The target is DUF3303 domain-containing protein.

Target sequence: MSLMDALFYWLQMKWVSSAHPDDEAARETLLFFAQILSEDHGLTSFEVSSMDAGKVHVTYLKFDGSSRTVWFDREAVEQLNREMFGSPDNGNDDSDEAEEEETV

Starting nanobody, numbered sequentially along the chain: EVQLLESGGGEVQPGGSLRLSCAASGFDISKSIMSWYRQAPGKQREWVSVINRRGYTFYAESVKGRFTISRDNAKNTLYLQMSSLRAEDTAVYYCAKTTFSRYIRYSYWGQGTLVTVKP

Predicted complex (target, then binder):
Amino acid sequence: MSLMDALFYWLQMKWVSSAHPDDEAARETLLFFAQILSEDHGLTSFEVSSMDAGKVHVTYLKFDGSSRTVWFDREAVEQLNREMFGSPDNGNDDSDEAEEEETV
Amino acid sequence: EVQLLESGGGEVQPGGSLRLSCAASGFDISKSIMSWYRQAPGKQREWVSVINRRGYTFYAESVKGRFTISRDNAKNTLYLQMSSLRAEDTAVYYCAKTTFSRYIRYSYWGQGTLVTVKP
């Protein structure tokens, strides 16, 4: 896995886990990517360093002391949380029935 | 005792397809983070794909759109469907179970299955 792929997935799971702090599966998946970053890519630290409406900046430090800042599209980072917990309602109000809401 | 047994490797022409299997025993695959890794000759092992306990899947960019990780919980078996294979996909493919104890990563590995894509 490339460093950029691992950073992006870690960031997506950081977003999901922050929005859903009691979701054990999300927390485990966050830890999985965090350990890939540290063990497989040799990062000693990696943190969101800034964010605005369009971008999320991540600064990371390698074992050799070098530091870099990269950025990711904020919509792309947020997309996984919408896919996992946005409302594809499981049959509640979007069927082809005439009305909208509360079908179960 | 955790055991992982990969199968389904072989030789294939570029553009071809293979399906890898990983039979798991000693644990419930549906309650674990399961992944595929690969190691080409002379290179470090690299991550290919992972499926989490909720069934969400993640892929290395180099295989996205070509490989599909899945599992069959009734057979306790992990799969990697590979398509549009390229010479650079030639590697030994490993199935892995990852668990965490007090924030320490523990990984359990199979013996691997060789995939060769002829140039």

All structures and binding effects here are computed predictions, not measurements.

## Trial 1: Position 107

Ser107, in the binder's CDR3, makes no steady contact with the target. What does arginine in place of Ser107 do?

Result: A predicted gain, and this variant becomes the current lead. Arg107 forms salt bridges with target Glu39 and Asp40, probably because its long, positive side chain reaches acids that serine cannot. Among other changes, binder Arg105 gives up its own bridge to Glu39.

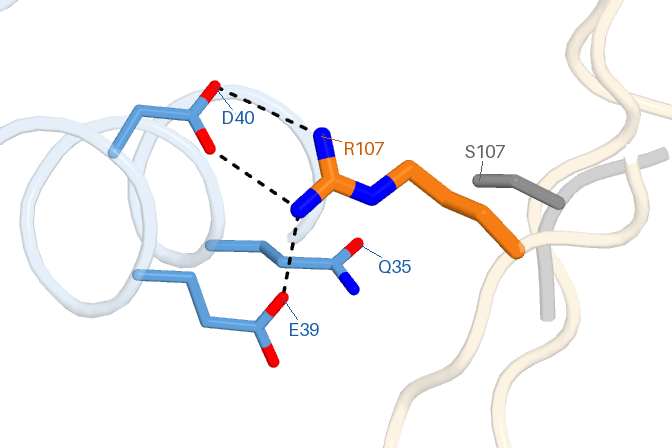
Arginine (orange) in place of Ser107 (gray), with target Gln35, Glu39 and Asp40 in blue. Throughout, dashed lines are the polar contacts of just the one model drawn; a bond that most other predictions lack is treated as absent in the text.

## Trial 2: Position 107

Binder Arg107 now pairs with target Glu39 and Asp40. How does lysine in place of Arg107 compare?

Result: It comes out behind in the prediction. Lys107 holds no steady contact, the binder shifts, and its Arg105 returns to target Glu39. Positive charge alone seems insufficient; arginine's longer reach and broad guanidinium group may matter.

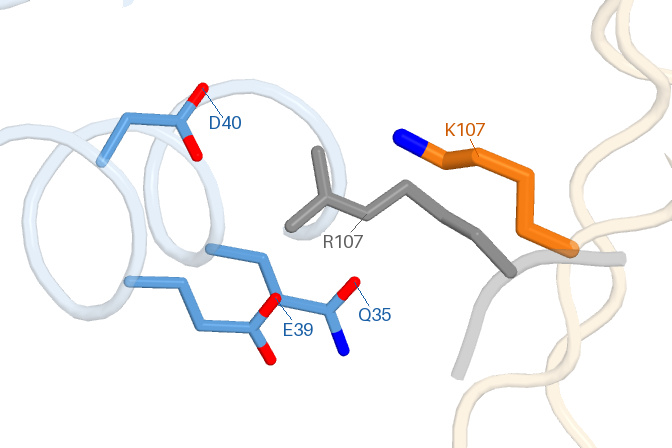
Lysine in place of Arg107, with target Gln35, Glu39 and Asp40.

## Trial 3: Position 58

Phe58 in CDR2 nestles among target Tyr9, Met13, Thr29, Phe33 and Leu80. What follows from tyrosine in place of Phe58?

Result: A large predicted loss, with no reliable placement of the binder. The only addition is a hydroxyl, which probably lacks room or a hydrogen-bond partner in this mostly hydrophobic pocket.

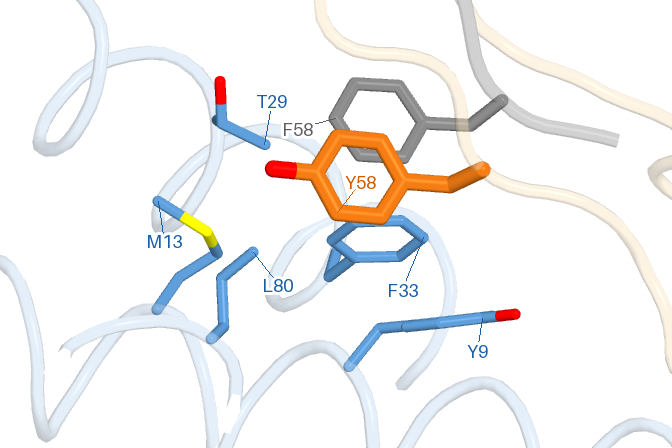
Tyrosine in place of Phe58, with target Tyr9, Met13, Thr29, Phe33 and Leu80.

## Trial 4: Position 59

Tyr59 in CDR2 hydrogen-bonds through its backbone to target Tyr9. What is the effect of lysine in place of Tyr59?

Result: The substitution is predicted to destabilize the complex. The backbone bond survives, so the contacts do not explain the loss.

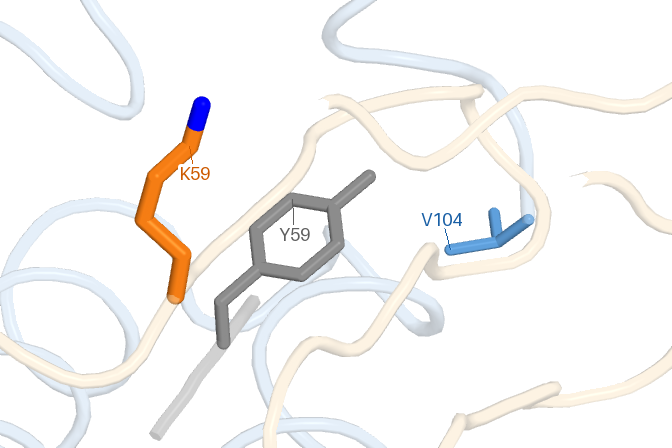
Lysine in place of Tyr59, with target Val104.

## Trial 5: Position 105

In the current lead, Arg105 of CDR3 rests against target Gln35. How does serine in place of Arg105 fare?

Result: It comes out ahead in the prediction and is carried forward. Ser105 hydrogen-bonds to target Gln35, and the backbone of binder Glu61 regains a bond to target Asp5. With Arg107 serving the nearby acids, a small polar group may suit this spot better than a second arginine.

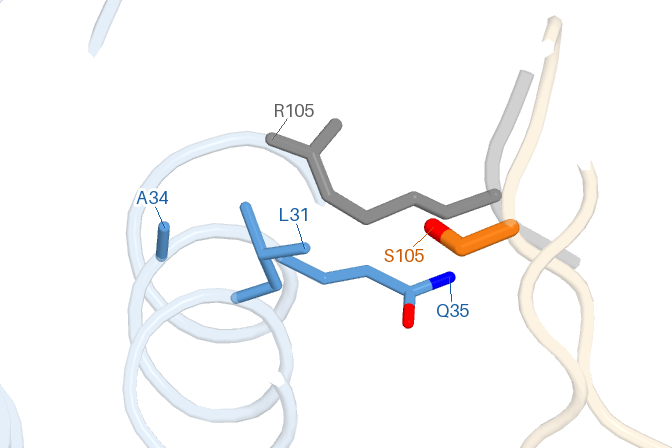
Serine in place of Arg105, with target Leu31, Ala34 and Gln35.

## Trial 6: Position 100

Phe100 in CDR3 lies against Glu28, Leu31 and Phe32 on a target helix. What happens with methionine in place of Phe100?

Result: A predicted loss. Met100 touches the same residues, so the contacts give no clear reason. A rigid ring may cover this surface better than a flexible chain.

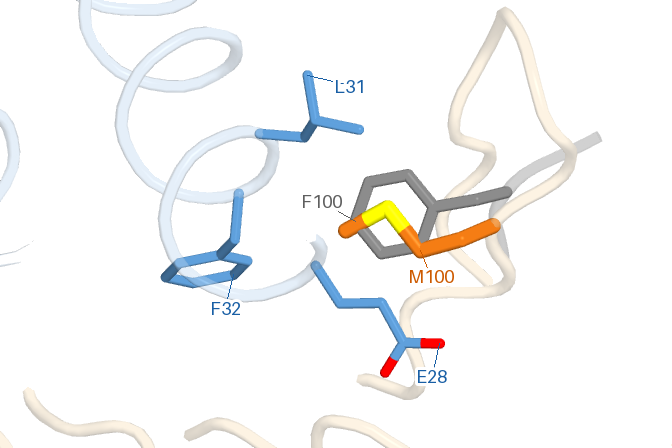
Methionine in place of Phe100, with target Glu28, Leu31 and Phe32.

## Trial 7: Position 52

Asn52 in CDR2 makes a hydrogen bond to target Thr29. What does threonine in place of Asn52 change?

Result: The variant falls far behind in the prediction. Thr52 touches target Thr29 without bonding to it, and binder Phe58 loses contact with that residue. The shorter, branched side chain probably cannot put its polar group where the amide sits.

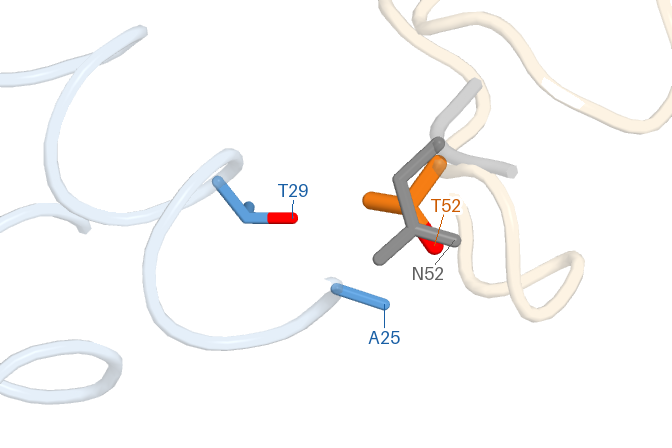
Threonine in place of Asn52, with target Ala25 and Thr29.

## Trial 8: Positions 56 and 107

Tyr56 in CDR2 leans on target Met84, while binder Arg107 bridges to target Glu39 and Asp40. What comes of arginine in place of Tyr56 together with leucine in place of Arg107?

Result: The pair is predicted to destabilize the complex greatly, and no dependable binding arrangement emerges. Leucine cannot form salt bridges, a plausible cause, but the two substitutions' effects cannot be separated.

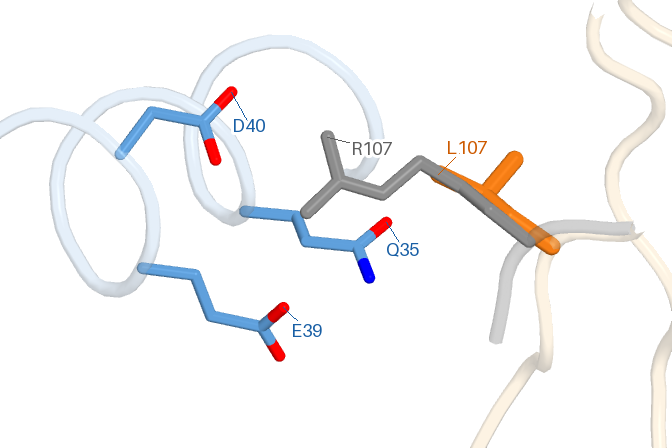
Leucine in place of Arg107, overlaid on the earlier design's pose, with target Gln35, Glu39 and Asp40.

## Trial 9: Position 53

Arg53 in CDR2 touches target Ala25 and forms a salt bridge with target Glu28. How does tyrosine in place of Arg53 perform?

Result: A large predicted loss. Tyr53 sits against target Glu24 and Ala25 and hydrogen-bonds to their backbone, but the salt bridge is gone. On this acidic stretch, neutral contacts appear to be a poor exchange for a charge pair.

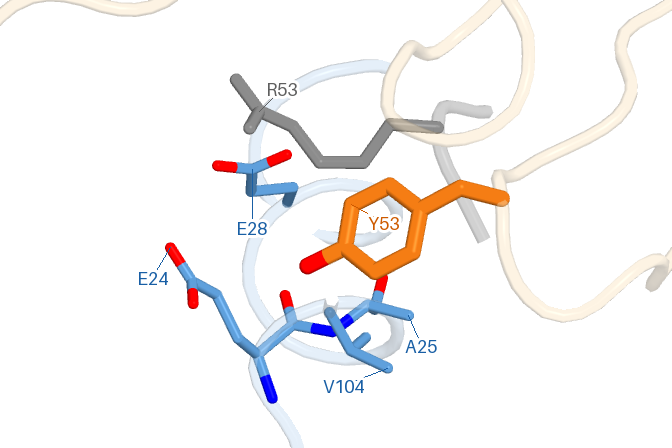
Tyrosine in place of Arg53, with target Glu24, Ala25 and Glu28.

## Trial 10: Positions 50 and 52

In CDR2, Val50 contacts target Phe32 and Asn52 bonds to target Thr29. What happens with leucine in place of Val50 and threonine in place of Asn52?

Result: The variant comes out far behind in the prediction and cannot be placed on the target with confidence. Thr52 alone is already costly in trial 7, so leucine's own effect remains unknown.

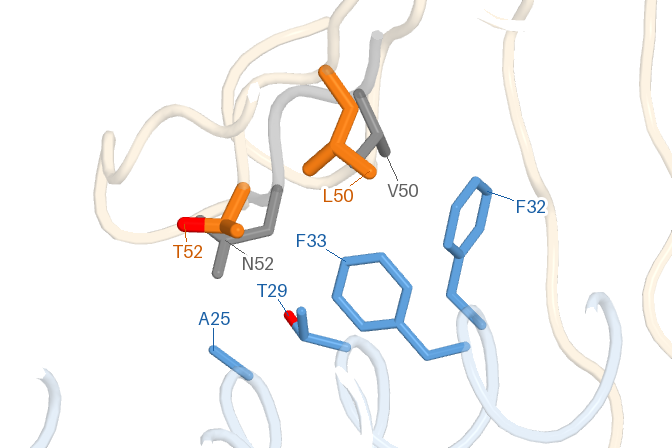
Leucine in place of Val50 and threonine in place of Asn52, with target Ala25, Thr29, Phe32 and Phe33.

## Trial 11: Positions 98 and 105

In CDR3, Thr98 touches target Phe32 and Ser105 bonds to target Gln35. What do valine in place of Thr98 and asparagine in place of Ser105 do together?

Result: They bring a predicted loss. Val98 still meets target Phe32, whereas Asn105 has no lasting contact. The missing hydrogen bond is a possible cause, though neither substitution is tested alone.

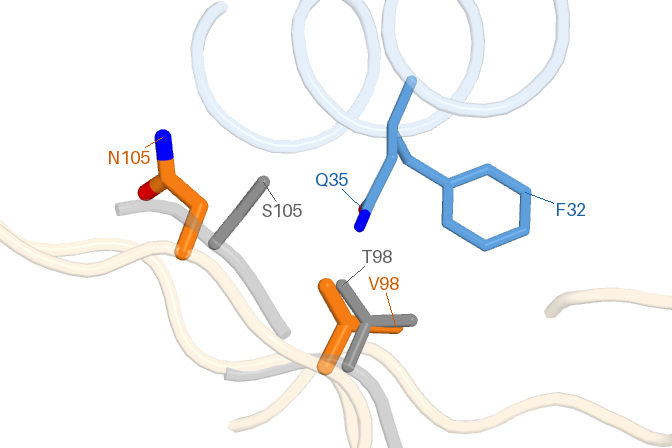
Valine in place of Thr98 and asparagine in place of Ser105, with target Phe32 and Gln35.

## Trial 12: Position 54

Arg54 in CDR2 forms a salt bridge with Asp23 in a target loop. How does phenylalanine in place of Arg54 fare?

Result: It is predicted to destabilize the complex substantially. Phe54 rests on target Ala25, a small nonpolar contact that probably cannot make up for the lost charge pair.

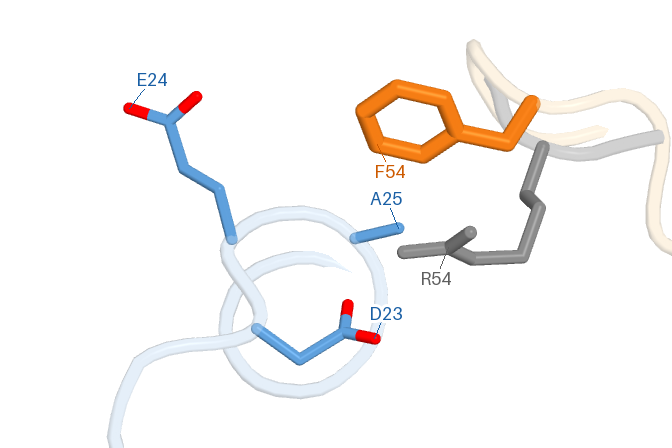
Phenylalanine in place of Arg54, with target Asp23, Glu24 and Ala25.

## Trial 13: Position 33

Ile33 in CDR1 sits against target Glu28 and Phe32. What is the effect of arginine in place of Ile33?

Result: A large predicted loss, leaving the binder's position uncertain. Despite the nearby acid, this site probably needs compact nonpolar packing and cannot house a long, charged side chain.

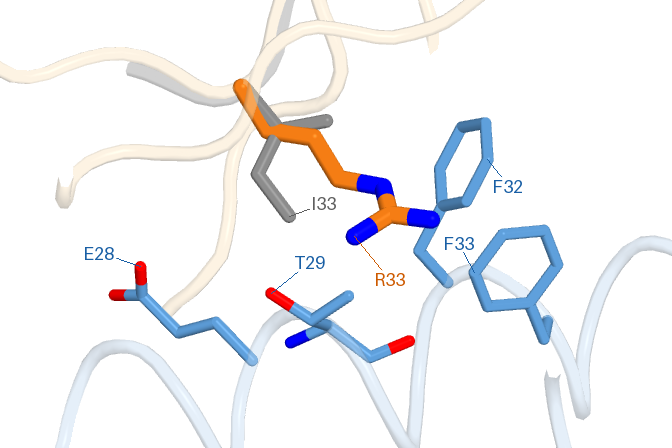
Arginine in place of Ile33, overlaid on the earlier design's pose, with target Glu28, Thr29, Phe32 and Phe33.

## Trial 14: Position 54

The current lead retains Arg54 and its bridge to target Asp23. What does tyrosine in place of Arg54 do?

Result: It lands far behind in the prediction. Tyr54 hydrogen-bonds to target Asp23 and touches it along with target Ala25 and Met84. As with phenylalanine, the added packing seems not to replace the positive charge.

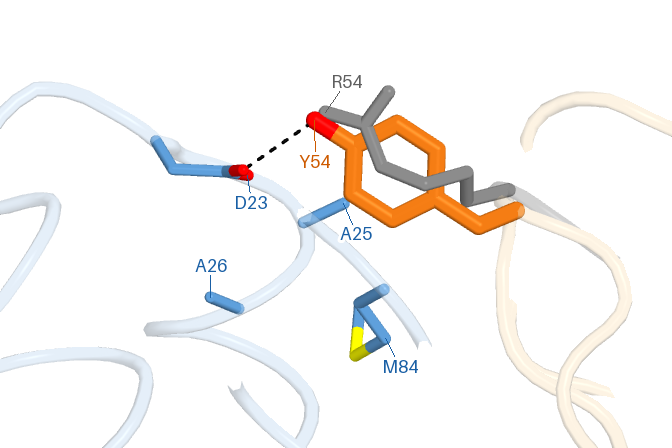
Tyrosine in place of Arg54, with target Asp23, Ala25, Ala26 and Met84.

## Trial 15: Positions 33 and 103

Binder Ile33 contacts target Glu28 and Phe32, while Tyr103 in CDR3 has no steady partner in the current lead. What follows from leucine in place of Ile33 and serine in place of Tyr103?

Result: The pair is predicted to stabilize the complex, and both join the current lead. Leu33 keeps isoleucine's contacts and adds target Thr29; Ser103 makes no steady contact. Leucine's branching may fit the helix better, but neither substitution can be credited alone.

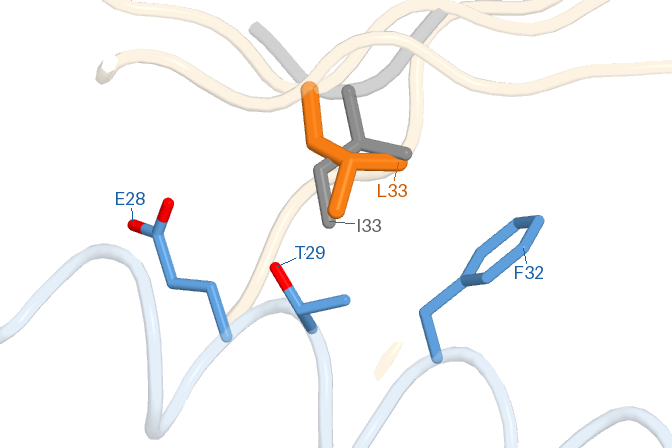
Leucine in place of Ile33, with target Glu28, Thr29 and Phe32.

## Trial 16: Positions 54 and 58

Binder Arg54 pairs with target Asp23, and binder Phe58 fills the target pocket around Met13 and Phe33. How do tyrosine in place of Arg54 and serine in place of Phe58 fare?

Result: A large predicted loss, without a trustworthy model of the complex. Tyr54 is already unfavorable alone, and little Ser58 would probably leave the pocket unfilled.

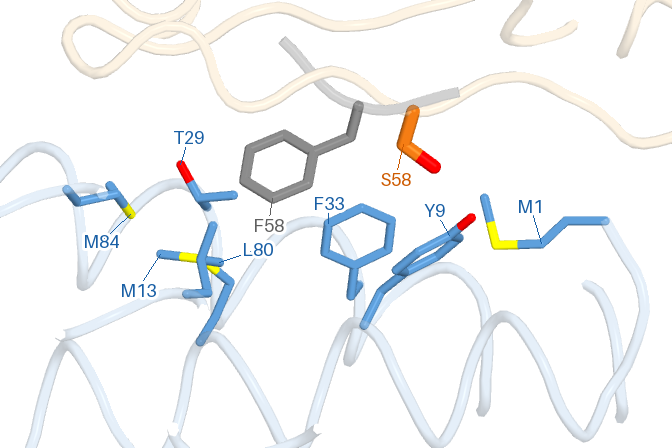
Serine in place of Phe58, with target residues including Tyr9, Met13, Thr29, Phe33 and Leu80.

## Trial 17: Positions 54 and 102

Binder Arg54 bridges to target Asp23, whereas Arg102 in CDR3 has no consistent target contact. What comes of tyrosine in place of Arg54 with glycine in place of Arg102?

Result: The variant comes out behind in the prediction. Tyr54 again trades the salt bridge for a hydrogen bond and packing, and the Gly102 backbone bonds to target Arg27. That bond may explain why the loss is milder than in trial 14, although the current lead has also changed.

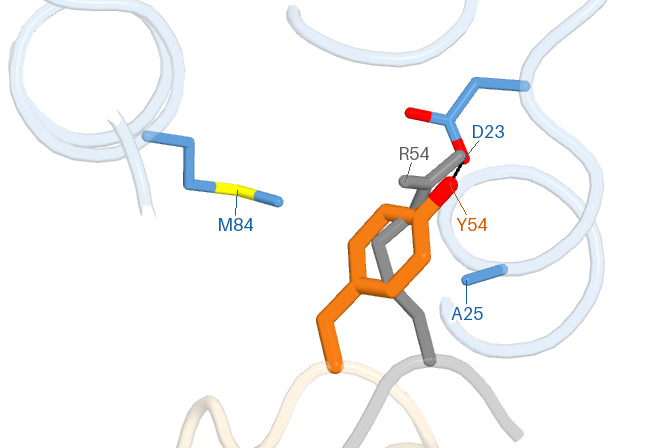
Tyrosine in place of Arg54, with target Asp23, Ala25 and Met84.

## Trial 18: Positions 33 and 56

Binder Leu33 touches target Glu28, Thr29 and Phe32. Binder Tyr56 lies against target Met84 and bonds to its backbone. What happens with tyrosine in place of Leu33 and methionine in place of Tyr56?

Result: The predicted loss is large, and the binder finds no convincing position. Tyr33 may crowd the helix, and Met56 lacks a hydroxyl for the hydrogen bond; either or both could be responsible.

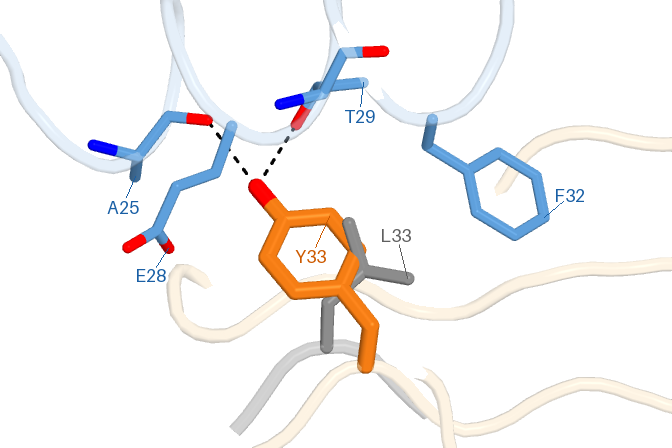
Tyrosine in place of Leu33, with target Ala25, Glu28, Thr29 and Phe32.

## What the predictions favor

The best design is the lead from trial 15, which carries Leu33, Ser103, Ser105 and Arg107. It comes out far ahead of the start in the prediction, with a confidently modelled interface.

Final sequence: EVQLLESGGGEVQPGGSLRLSCAASGFDISKSLMSWYRQAPGKQREWVSVINRRGYTFYAESVKGRFTISRDNAKNTLYLQMSSLRAEDTAVYYCAKTTFSRSISYRYWGQGTLVTVKP

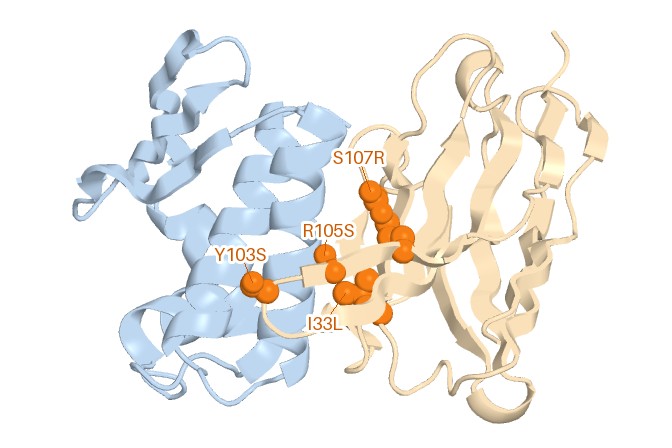
The final complex, with the target pale blue, the binder pale orange and side chains that differ from the start as orange spheres.

The predictions favor a closely fitted nonpolar core. Binder Phe58 fills the pocket of target Tyr9, Met13, Thr29, Phe33 and Leu80, while binder Leu33, Trp47, Val50, Thr98 and Phe100 gather around target Phe32. A medium aliphatic side chain suits position 33, and phenylalanine is the best of those tried at 58 and 100.

Around that core, they favor arginine at binder positions 53, 54 and 107, facing target Glu24 and Glu28, Asp23, and Glu39 respectively. Small polar side chains complete the interface, with binder Asn52 bonding to target Thr29 and binder Ser105 to target Gln35.

The predictions argue against aromatic rings at binder positions 53 and 54, and against charge, and possibly bulk, at 33. Even conservative substitutions need caution here: threonine at 52, tyrosine at 58 and lysine at 107 each bring a predicted loss.